Mutations in a nanobody designed against a Haloarchaeobius universal stress protein

The starting design was a 120-residue nanobody (VHH), modelled against a nucleotide-binding universal stress protein of the UspA family from Haloarchaeobius. The structures and binding effects described here, however reasonable they look, were computed and not measured.

Target sequence, possibly a single domain of the protein: MHVLVPIDGSEPSTRALAFGIDLAGRFDGELDVVHVGDPEVEVTEQLLEDAREQCGEAGVDATVDAVPEPTNESRLHYATKVGGRILELAEERGVDHIVMGSHGRSGVDEYVLGSAAKTVLDAQEYQVTVLP

Starting nanobody sequence: QVQLQESGGGLVQAGGSLRLSCAASGSDFNILVMGWYRQAPGKEREQVAGIFNRGSPTYADSVKGRFTISRDNDTVYLQMNSLKPEDTAVYYCAALAVPLSGDPVLIDYWGQGTQVTVSS

This is the structural model for those sequences.
């Protein structure tokens, strides 16, 4: 059993990480924690280190890494491309379940599902738990 | 509440096979994971296998290649082949569920257990 948790430092993604750690730990499952963002910036490094610490404290053996943002020229499709990147990672890593926040750092409307989560759900390729 | 009902246990000779089943019933929950645990006399309860509704199952090392878990919605099965005396235990169905409404909290549910006895 293999769980993927995308993170971006938002409160929904932090709750998604806690949920994903709990879920993976109960059945000795594999956990992948991923940030879609520039892997070479200090903010990304701190986000990944915080996630590794949480996994270690829970005794969950996890892969925690960052992958680059999509390199498309259109900003209008950025959040949709983050969702597409998550789906690519899930396929590449043989993921069975995705646990994600309902919106990211730029999404402020608690009643609206963010574009990345909407993209992942609309694909209907994976079972997803979404945390508001 | 989720209720779990196991069936299929019994007595079998070493090298034989058994198939356990477990049906979940209840409302207002989404069952994420179903699986099997076992407890032999004088030992701790241990994980045998687990599965989401879709995807790759997880197995304990001691049963890999001999046991197969499968799931159809809220019913889970354990096909046990090449049984050994050390497989003798009470087998418990387990489910991890989350409420359909309110705060998303993982809740464990357990069956009453079914006895599997493997004679040498």
């Amino acid at each position: 059993m293999h769980v993927l948790v995308p993170i971006d430092g938002s409160e929904p993604s932090t709750r998604a990480l806690a949920f994903g750690i709990d879920l993976a730990g109960r059945f000795d499952g594999e956990l992948d924690v991923v940030h879609v963002g520039d892997p070479e910036v200090e903010v990304t490094e701190q986000l990944l280190e915080d996630a590794r610490e949480q996994c270690g404290e829970a005794g969950v053996d996890a892969t925690v890494d960052a992958v680059p943002e999509p390199t498309n020229e259109s900003r209008l499709h950025y959040a949709t491309k983050v969702g597409g990147r998550i789906l690519e990672l899930a396929e590449e890593r043989g993921v069975d379940h995705i646990v994600m926040g309902s919106h990211g750092r730029s999404g402020v409307d608690e009643y609206v599902l963010g574009s990345a989560a909407k993209t992942v759900l609309d694909a209907q390729e994976y079972q997803v738990t979404v945390l508001p | 509440q989720v209720q779990l009902q196991e069936s299929g246990g019994g007595l079998v000779q070493a090298g034989g096979s058994l198939r356990l089943s477990c049906a979940a019933s209840g409302s207002d929950f989404n069952i994420l994971v179903m699986g099997w645990y076992r407890q032999a006399p004088g030992k701790e309860r241990e994980q045998v296998a687990g599965i989401f509704n879709r995807g790759s199952p997880t197995y304990a090392d001691s049963v890999k290649g001999r046991f197969t878990i499968s799931r159809d919605n809220d019913t889970v099965y354990l096909q046990m082949n090449s049984l050994k005396p050390e497989d003798t235990a009470v087998y418990y169905c387990a489910a991890l569920a989350v409420p359909l409404s309110g705060d998303p909290v993982l809740i464990d549910y357990w069956g009453q257990g079914t006895q599997v006895t493997v004679s040498s």

Residues are numbered sequentially along each chain, without an antibody numbering scheme. The nanobody lay across a target helix bearing F19, D22, L23, R26 and F27, and over neighbouring strands and loops. In its CDR1, L32 packed on target F19, and V33 on target M1 and F27. Framework residues Y37 and Q47 also rested on target F27 and hydrogen-bonded to the backbone of target R26 and F27, respectively. CDR2 supplied F52, S56 and T58 around the target's N-terminus. From CDR3, L96, V98, L106 and D108 met the helix, while P104 lay on target L131.

Each mutant was made from, and compared with, the best design so far, called the incumbent. Mutated positions always belong to the nanobody.

1. Changing N to S at position 53, L to R at 96 and D to I at 108 gave a large predicted loss. In CDR3, L96 had packed on target R26 and F27, and D108 had formed a salt bridge with that arginine; N53 in CDR2 only grazed target Q127. The mutant could not be placed with confidence, so its new contacts were unknown. Adding a positive charge beside target R26 while removing a negative one may have been repulsive.

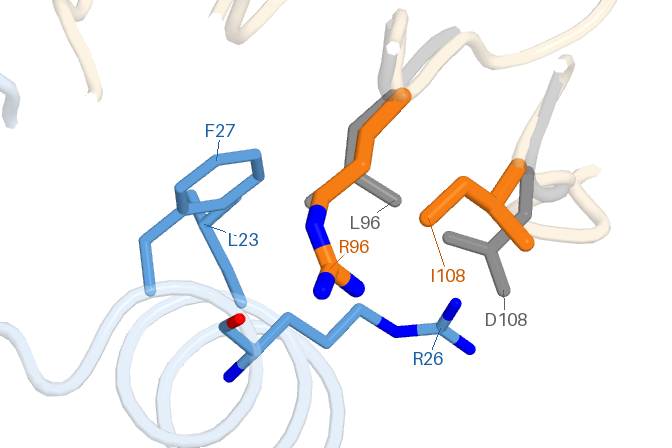
L to R at 96 and D to I at 108, overlaid on the earlier pose near target L23, R26 and F27, with old side chains gray, new ones orange and target residues blue. Here and below, any dashes link polar atoms that lie close in one sampled model; the text counts only contacts that most of the models share.

2. The combination of G to F at position 35, R to K at 54 and L to Y at 106 brought a large predicted loss and no reliable pose. L106 had rested against F19, D22, L23 and R26 of the target helix, where a rigid tyrosine ring might fit less well. G35 in CDR1 had skimmed target F27, perhaps leaving little room for phenylalanine. R54 in CDR2 had been only marginally in contact with target D96, Y126 and Q127.

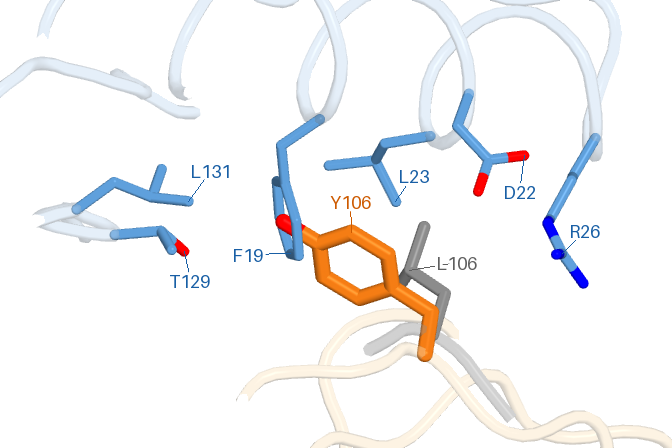
L to Y at 106, overlaid on the earlier pose among target F19, D22, L23, R26, T129 and L131.

3. Two CDR2 mutations, F to Y at position 52 and S to Y at 56, produced a large predicted loss, leaving the binding mode uncertain. F52 had packed among target M1, V3, L23, D96 and H97, and an added hydroxyl could have been crowded there or left without a partner. S56 had hydrogen-bonded through its backbone to target D96 and to the backbone of target M1. Such bonds depend on the exact path of the loop, which a different side chain might alter.

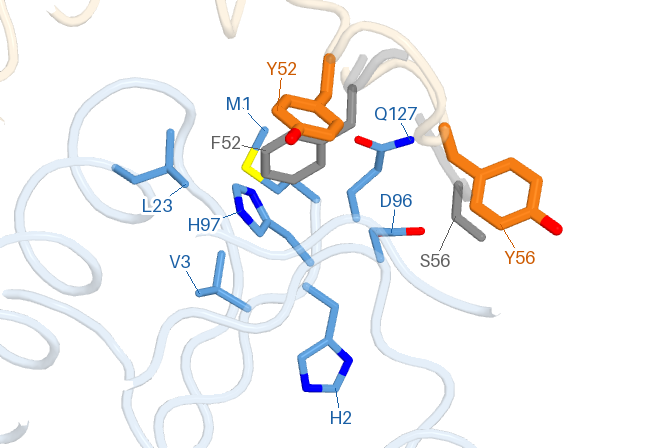
F to Y at 52 and S to Y at 56, with target M1, H2, V3, L23, D96, H97 and Q127.

4. With S to I at position 56 and P to E at 57, the predicted loss was again large, and no trustworthy complex emerged. P57 had hardly touched target M1, but proline restricts the backbone and may have held its neighbour in position for hydrogen bonding. Isoleucine, which branches close to the backbone, could also have disturbed that geometry.

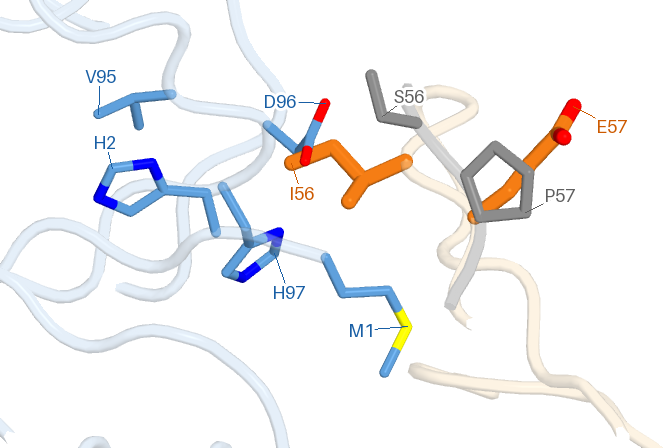
S to I at 56 and P to E at 57, overlaid on the earlier pose beside target M1, H2, V95, D96 and H97.

5. The mutant carrying R to N at position 54, L to W at 96 and L to N at 106 suffered a large predicted loss and had no well-defined pose. R54 had been peripheral, whereas both leucines had packed on the target helix, on either side of its R26. Tryptophan was possibly too bulky for one site, and asparagine too polar for the other.

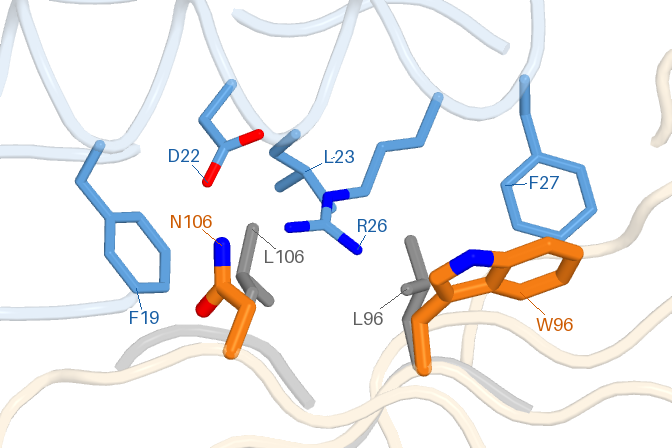
L to N at 106 and L to W at 96, overlaid on the earlier pose against target F19, D22, L23, R26 and F27.

6. Replacing S with G at position 56 and L with F at 106 led to a large predicted loss, without a dependable pose. Glycine can still make backbone hydrogen bonds, but its flexibility may have loosened the segment facing target M1 and D96. Phenylalanine kept position 106 hydrophobic, so any harm there would suggest that shape mattered as well. The two effects could not be separated.

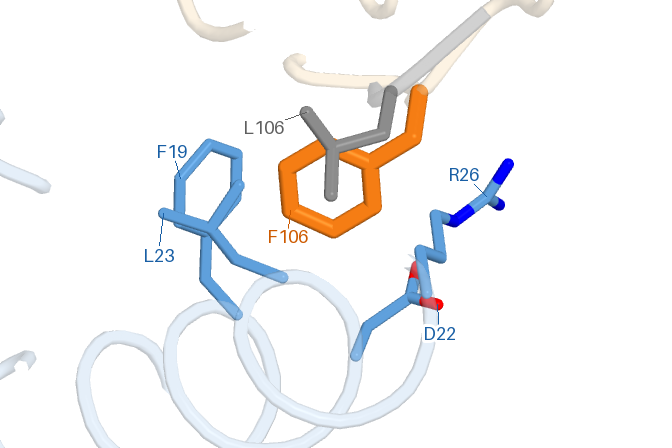
L to F at 106, overlaid on the earlier pose with target F19, D22, L23 and R26.

7. For L to I at position 32, G to S at 55 and L to Y at 106, the result was a large predicted loss. L32 had packed on target F19, and G55 in CDR2 had brushed target D96. No convincing pose showed what replaced these contacts. The tyrosine was shared with mutant 2, which cast suspicion on it without isolating its effect.

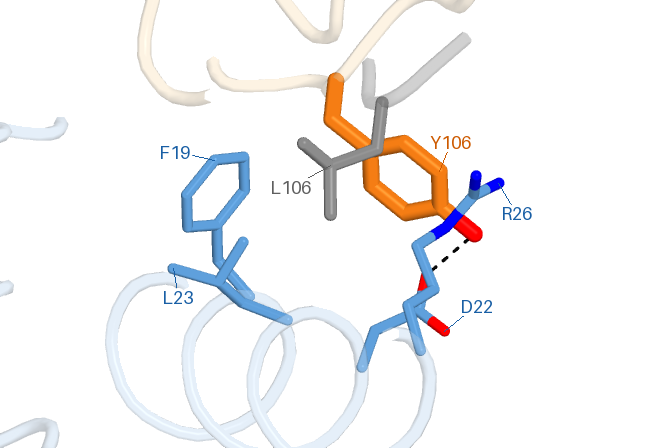
L to Y at 106, with target F19, D22, L23 and R26.

8. Mutating L to I at position 32, G to T at 50 and S to L at 56 incurred a large predicted loss, and the placement was unresolved. G50 in CDR2 had lain just within reach of target M1 and F27, so threonine may have crowded them. The other mutations could have shifted the packing on target F19 or the backbone bonds to target M1 and D96. The starting design remained the incumbent.

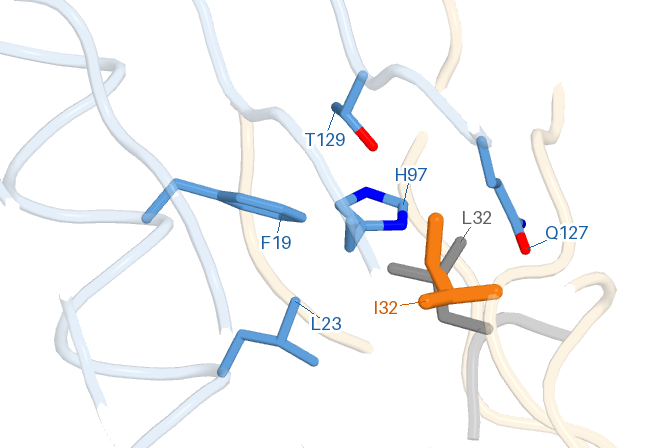
L to I at 32, near target F19, L23, H97, Q127 and T129.

9. The pairing of T to S at position 58 with S to V at 101 yielded a predicted gain. T58 had hydrogen-bonded to the backbone of target M1; S58 instead packed on that methionine and bonded to the backbone of target F27. Losing a methyl group may have let the hydroxyl reach this new partner. Position 101 in CDR3 made no lasting target contact before or after, though an indirect effect remained possible. Both mutations were carried forward in the new incumbent.

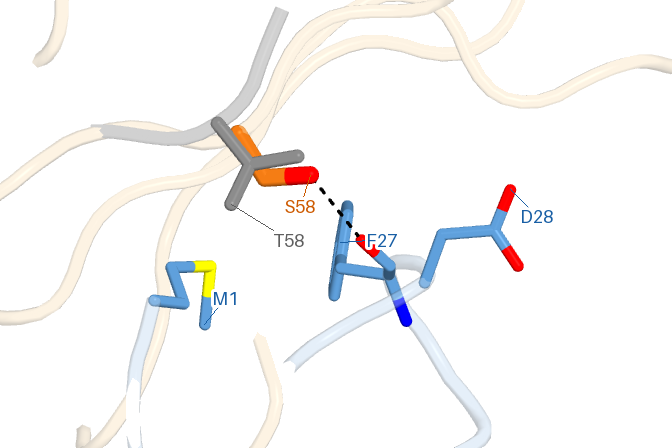
T to S at 58, with target M1, F27 and D28.

10. A further predicted gain came from R to G at position 54 and D to A at 108. G54 gave up the arginine's faint contacts with target D96 and Q127, and A108 only grazed target R26, so the salt bridge was gone. Elsewhere, nanobody Q47 gained a hydrogen bond to target D28, and S58 gained one to that residue's backbone. A small shift in seating may have outweighed the ion pair, which often contributes little when exposed to water. This mutant became the incumbent.

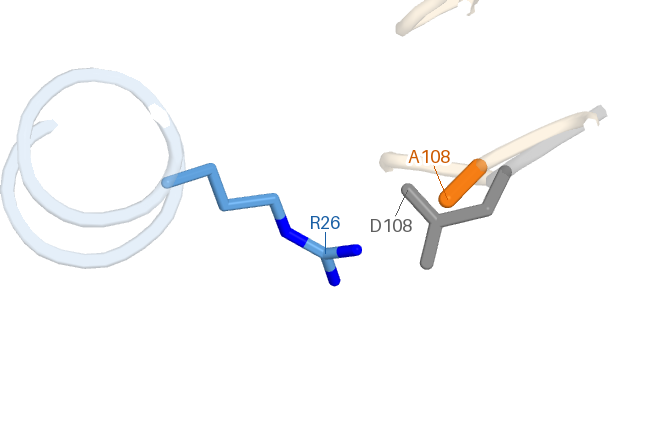
D to A at 108, beside target R26.

11. Together, G to W at position 50, F to I at 52 and D to I at 103 caused a large predicted loss, with no credible pose. Tryptophan may have overfilled the space next to target M1 and F27, while isoleucine lacked the broad ring that had spanned target M1, V3, L23, D96 and H97. D103 in CDR3 had made no consistent contact with the target.

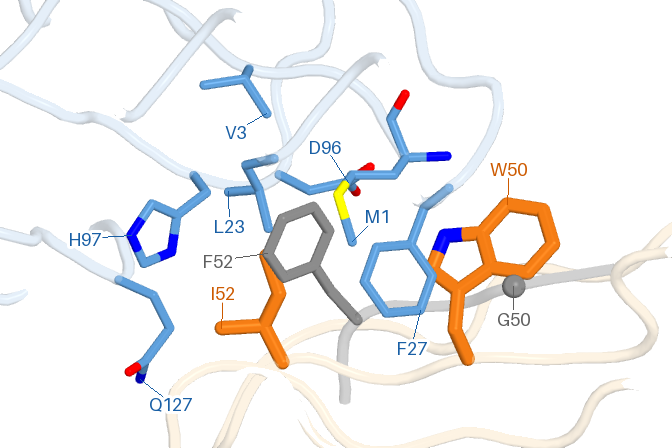
F to I at 52 and G to W at 50, with target M1, V3, L23, F27, D96, H97 and Q127.

12. Three alanine mutations, G to A at positions 35 and 50 and P to A at 104, resulted in a large predicted loss. A35 now packed on target F27, and A50 on target M1 and F27, where the glycines had scarcely reached. A104 only brushed target F19 and L131, whereas proline had packed on target L131 and P132. Nanobody S56 gained a hydrogen bond to target D96, but Y37 lost its bond to the backbone of target R26, Q47 its bond to target D28, and L32 its packing on target L23. The added methyl groups may have propped the surfaces apart, and the thinner contact at 104 may also have cost something.

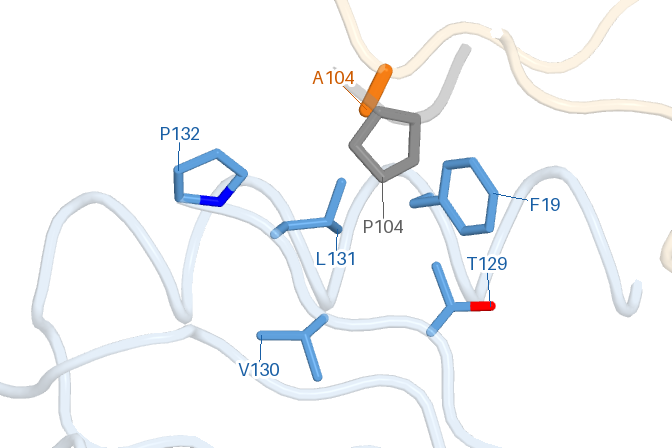
P to A at 104, with target F19, T129, V130, L131 and P132.

13. Exchanging L for S at position 106 and A for P at 108 gave a large predicted loss. S106 kept contact with target F19 and hydrogen-bonded to target D22, but the leucine's packing on target D22, L23 and R26 disappeared. P108 packed on target R26, which alanine had only grazed. Nanobody Q47 moved from target D28 to a bond with the backbone of target F27, and S58 stopped packing on target M1. The new contacts probably could not repay the lost hydrophobic cover, although proline may also have strained CDR3.

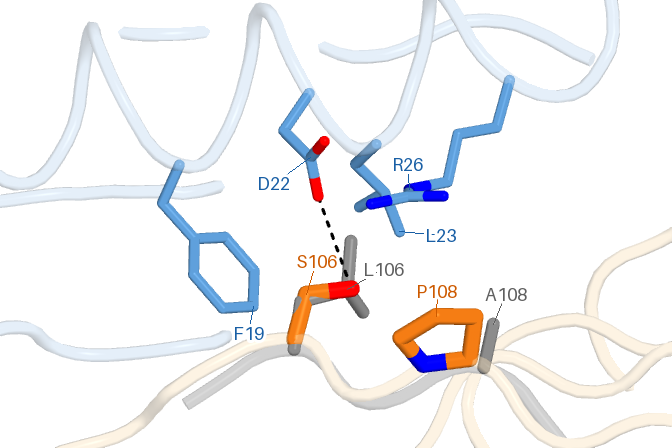
L to S at 106 and A to P at 108, with target F19, D22, L23 and R26.

14. The mutations V to L at position 33 and S to P at 56 led to a large predicted loss and an indeterminate pose. V33 had packed on target M1 and F27, where leucine might have been too long. Proline lacks an amide hydrogen and constrains the chain, so it plausibly disrupted the backbone bonding to target M1 and D96.

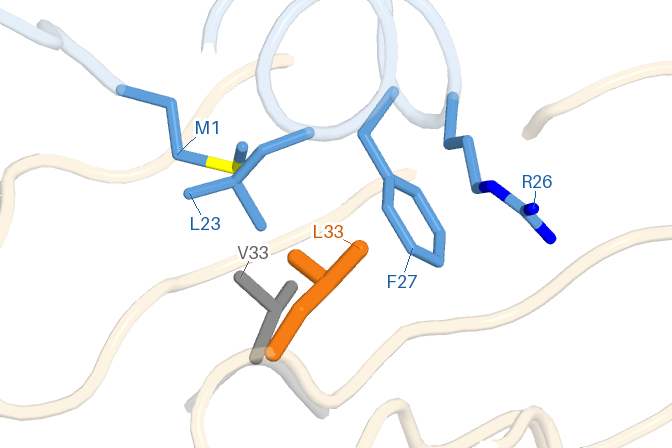
V to L at 33, overlaid on the earlier pose near target M1, L23, R26 and F27.

15. A large predicted loss accompanied G to P at position 35 and G to N at 50, and the mutant could not be positioned reliably. Both glycines had lightly touched target F27, and G50 also target M1. As in mutant 12, crowding was a possible cause. Proline could additionally have distorted the nanobody's own strand.

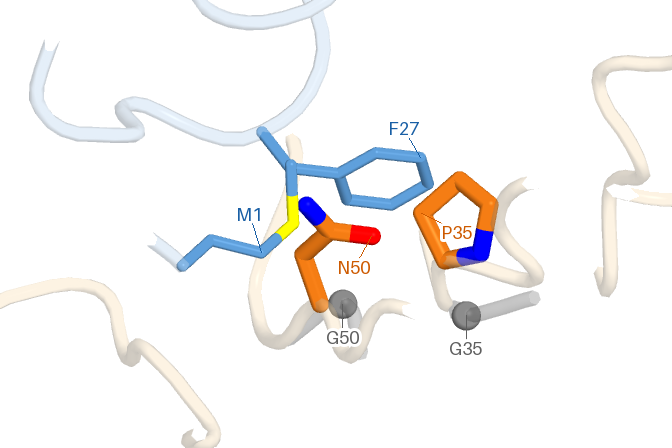
G to N at 50 and G to P at 35, overlaid on the earlier pose by target M1 and F27.

16. Introducing N to R at position 30, I to V at 51 and P to V at 104 delivered a predicted gain. N30 in CDR1 had made no persistent contact, whereas the longer R30 hydrogen-bonded to the backbone of target V128. V104 packed on target F19 and L131, in place of proline's L131 and P132, perhaps covering that hydrophobic patch better than either proline or alanine. V51, like the isoleucine, hardly met target M1. All three mutations passed into the incumbent, their separate contributions unknown.

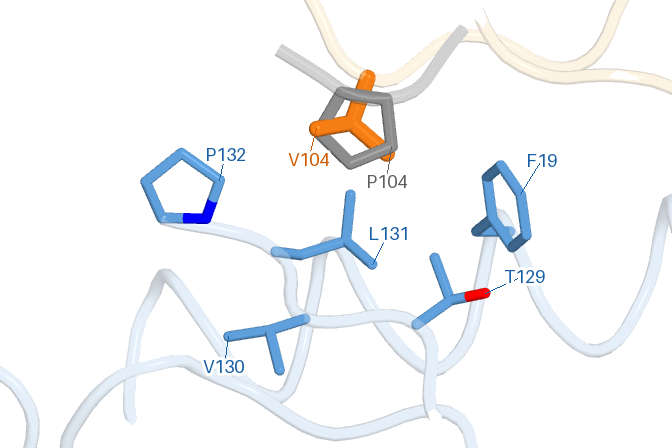
P to V at 104, with target F19, T129, V130, L131 and P132.

17. The set of L to W at position 32, V to W at 51 and P to F at 57 produced a large predicted loss, with no assured pose. L32 had by now been packing on target F19, L23 and H97, a site that tryptophan may have overfilled. V51 and P57 had only skirted target M1, so any harm from their replacements may have come through reshaping CDR2.

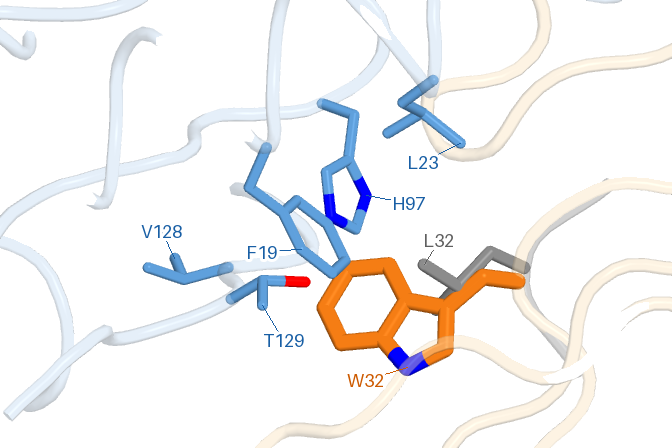
L to W at 32, overlaid on the earlier pose among target F19, L23, H97, V128 and T129.

Mutant 16 was the best design overall, with a confidently modelled interface and a large predicted gain over the start. It carried N to R at 30, I to V at 51, R to G at 54, T to S at 58, S to V at 101, P to V at 104 and D to A at 108.

Final nanobody sequence: QVQLQESGGGLVQAGGSLRLSCAASGSDFRILVMGWYRQAPGKEREQVAGVFNGGSPSYADSVKGRFTISRDNDTVYLQMNSLKPEDTAVYYCAALAVPLVGDVVLIAYWGQGTQVTVSS

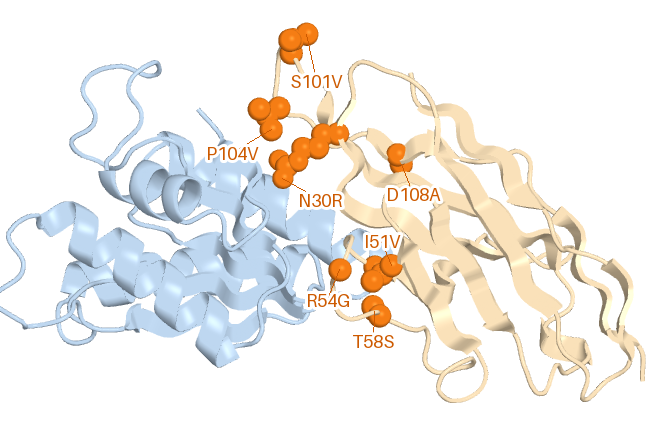
The whole final complex, with the target pale blue, the nanobody pale orange and side chains that differ from the start as orange spheres.

Because mutations always came in groups, the preferences at single positions remained inferences. The predictions favored medium-sized aliphatic side chains against the target's F19, L23 and F27 and the stalk of its R26, supplied by nanobody L32, V33, L96, V98 and L106. They also favored V104 on target F19 and L131, and the plain aromatic ring of F52 among target M1, V3, L23, D96 and H97. The favored polar contacts went mostly to the target's backbone: from R30 to target V128, Y37 to target R26, Q47 to target F27, S56 to target M1, and the small S58 to target F27 and D28. A salt bridge to target R26 appeared dispensable. The predictions argued against adding any side chain at G35 or G50, replacing S56 or F52, putting aromatic or polar residues at 106, and placing bulky or positively charged ones at 96.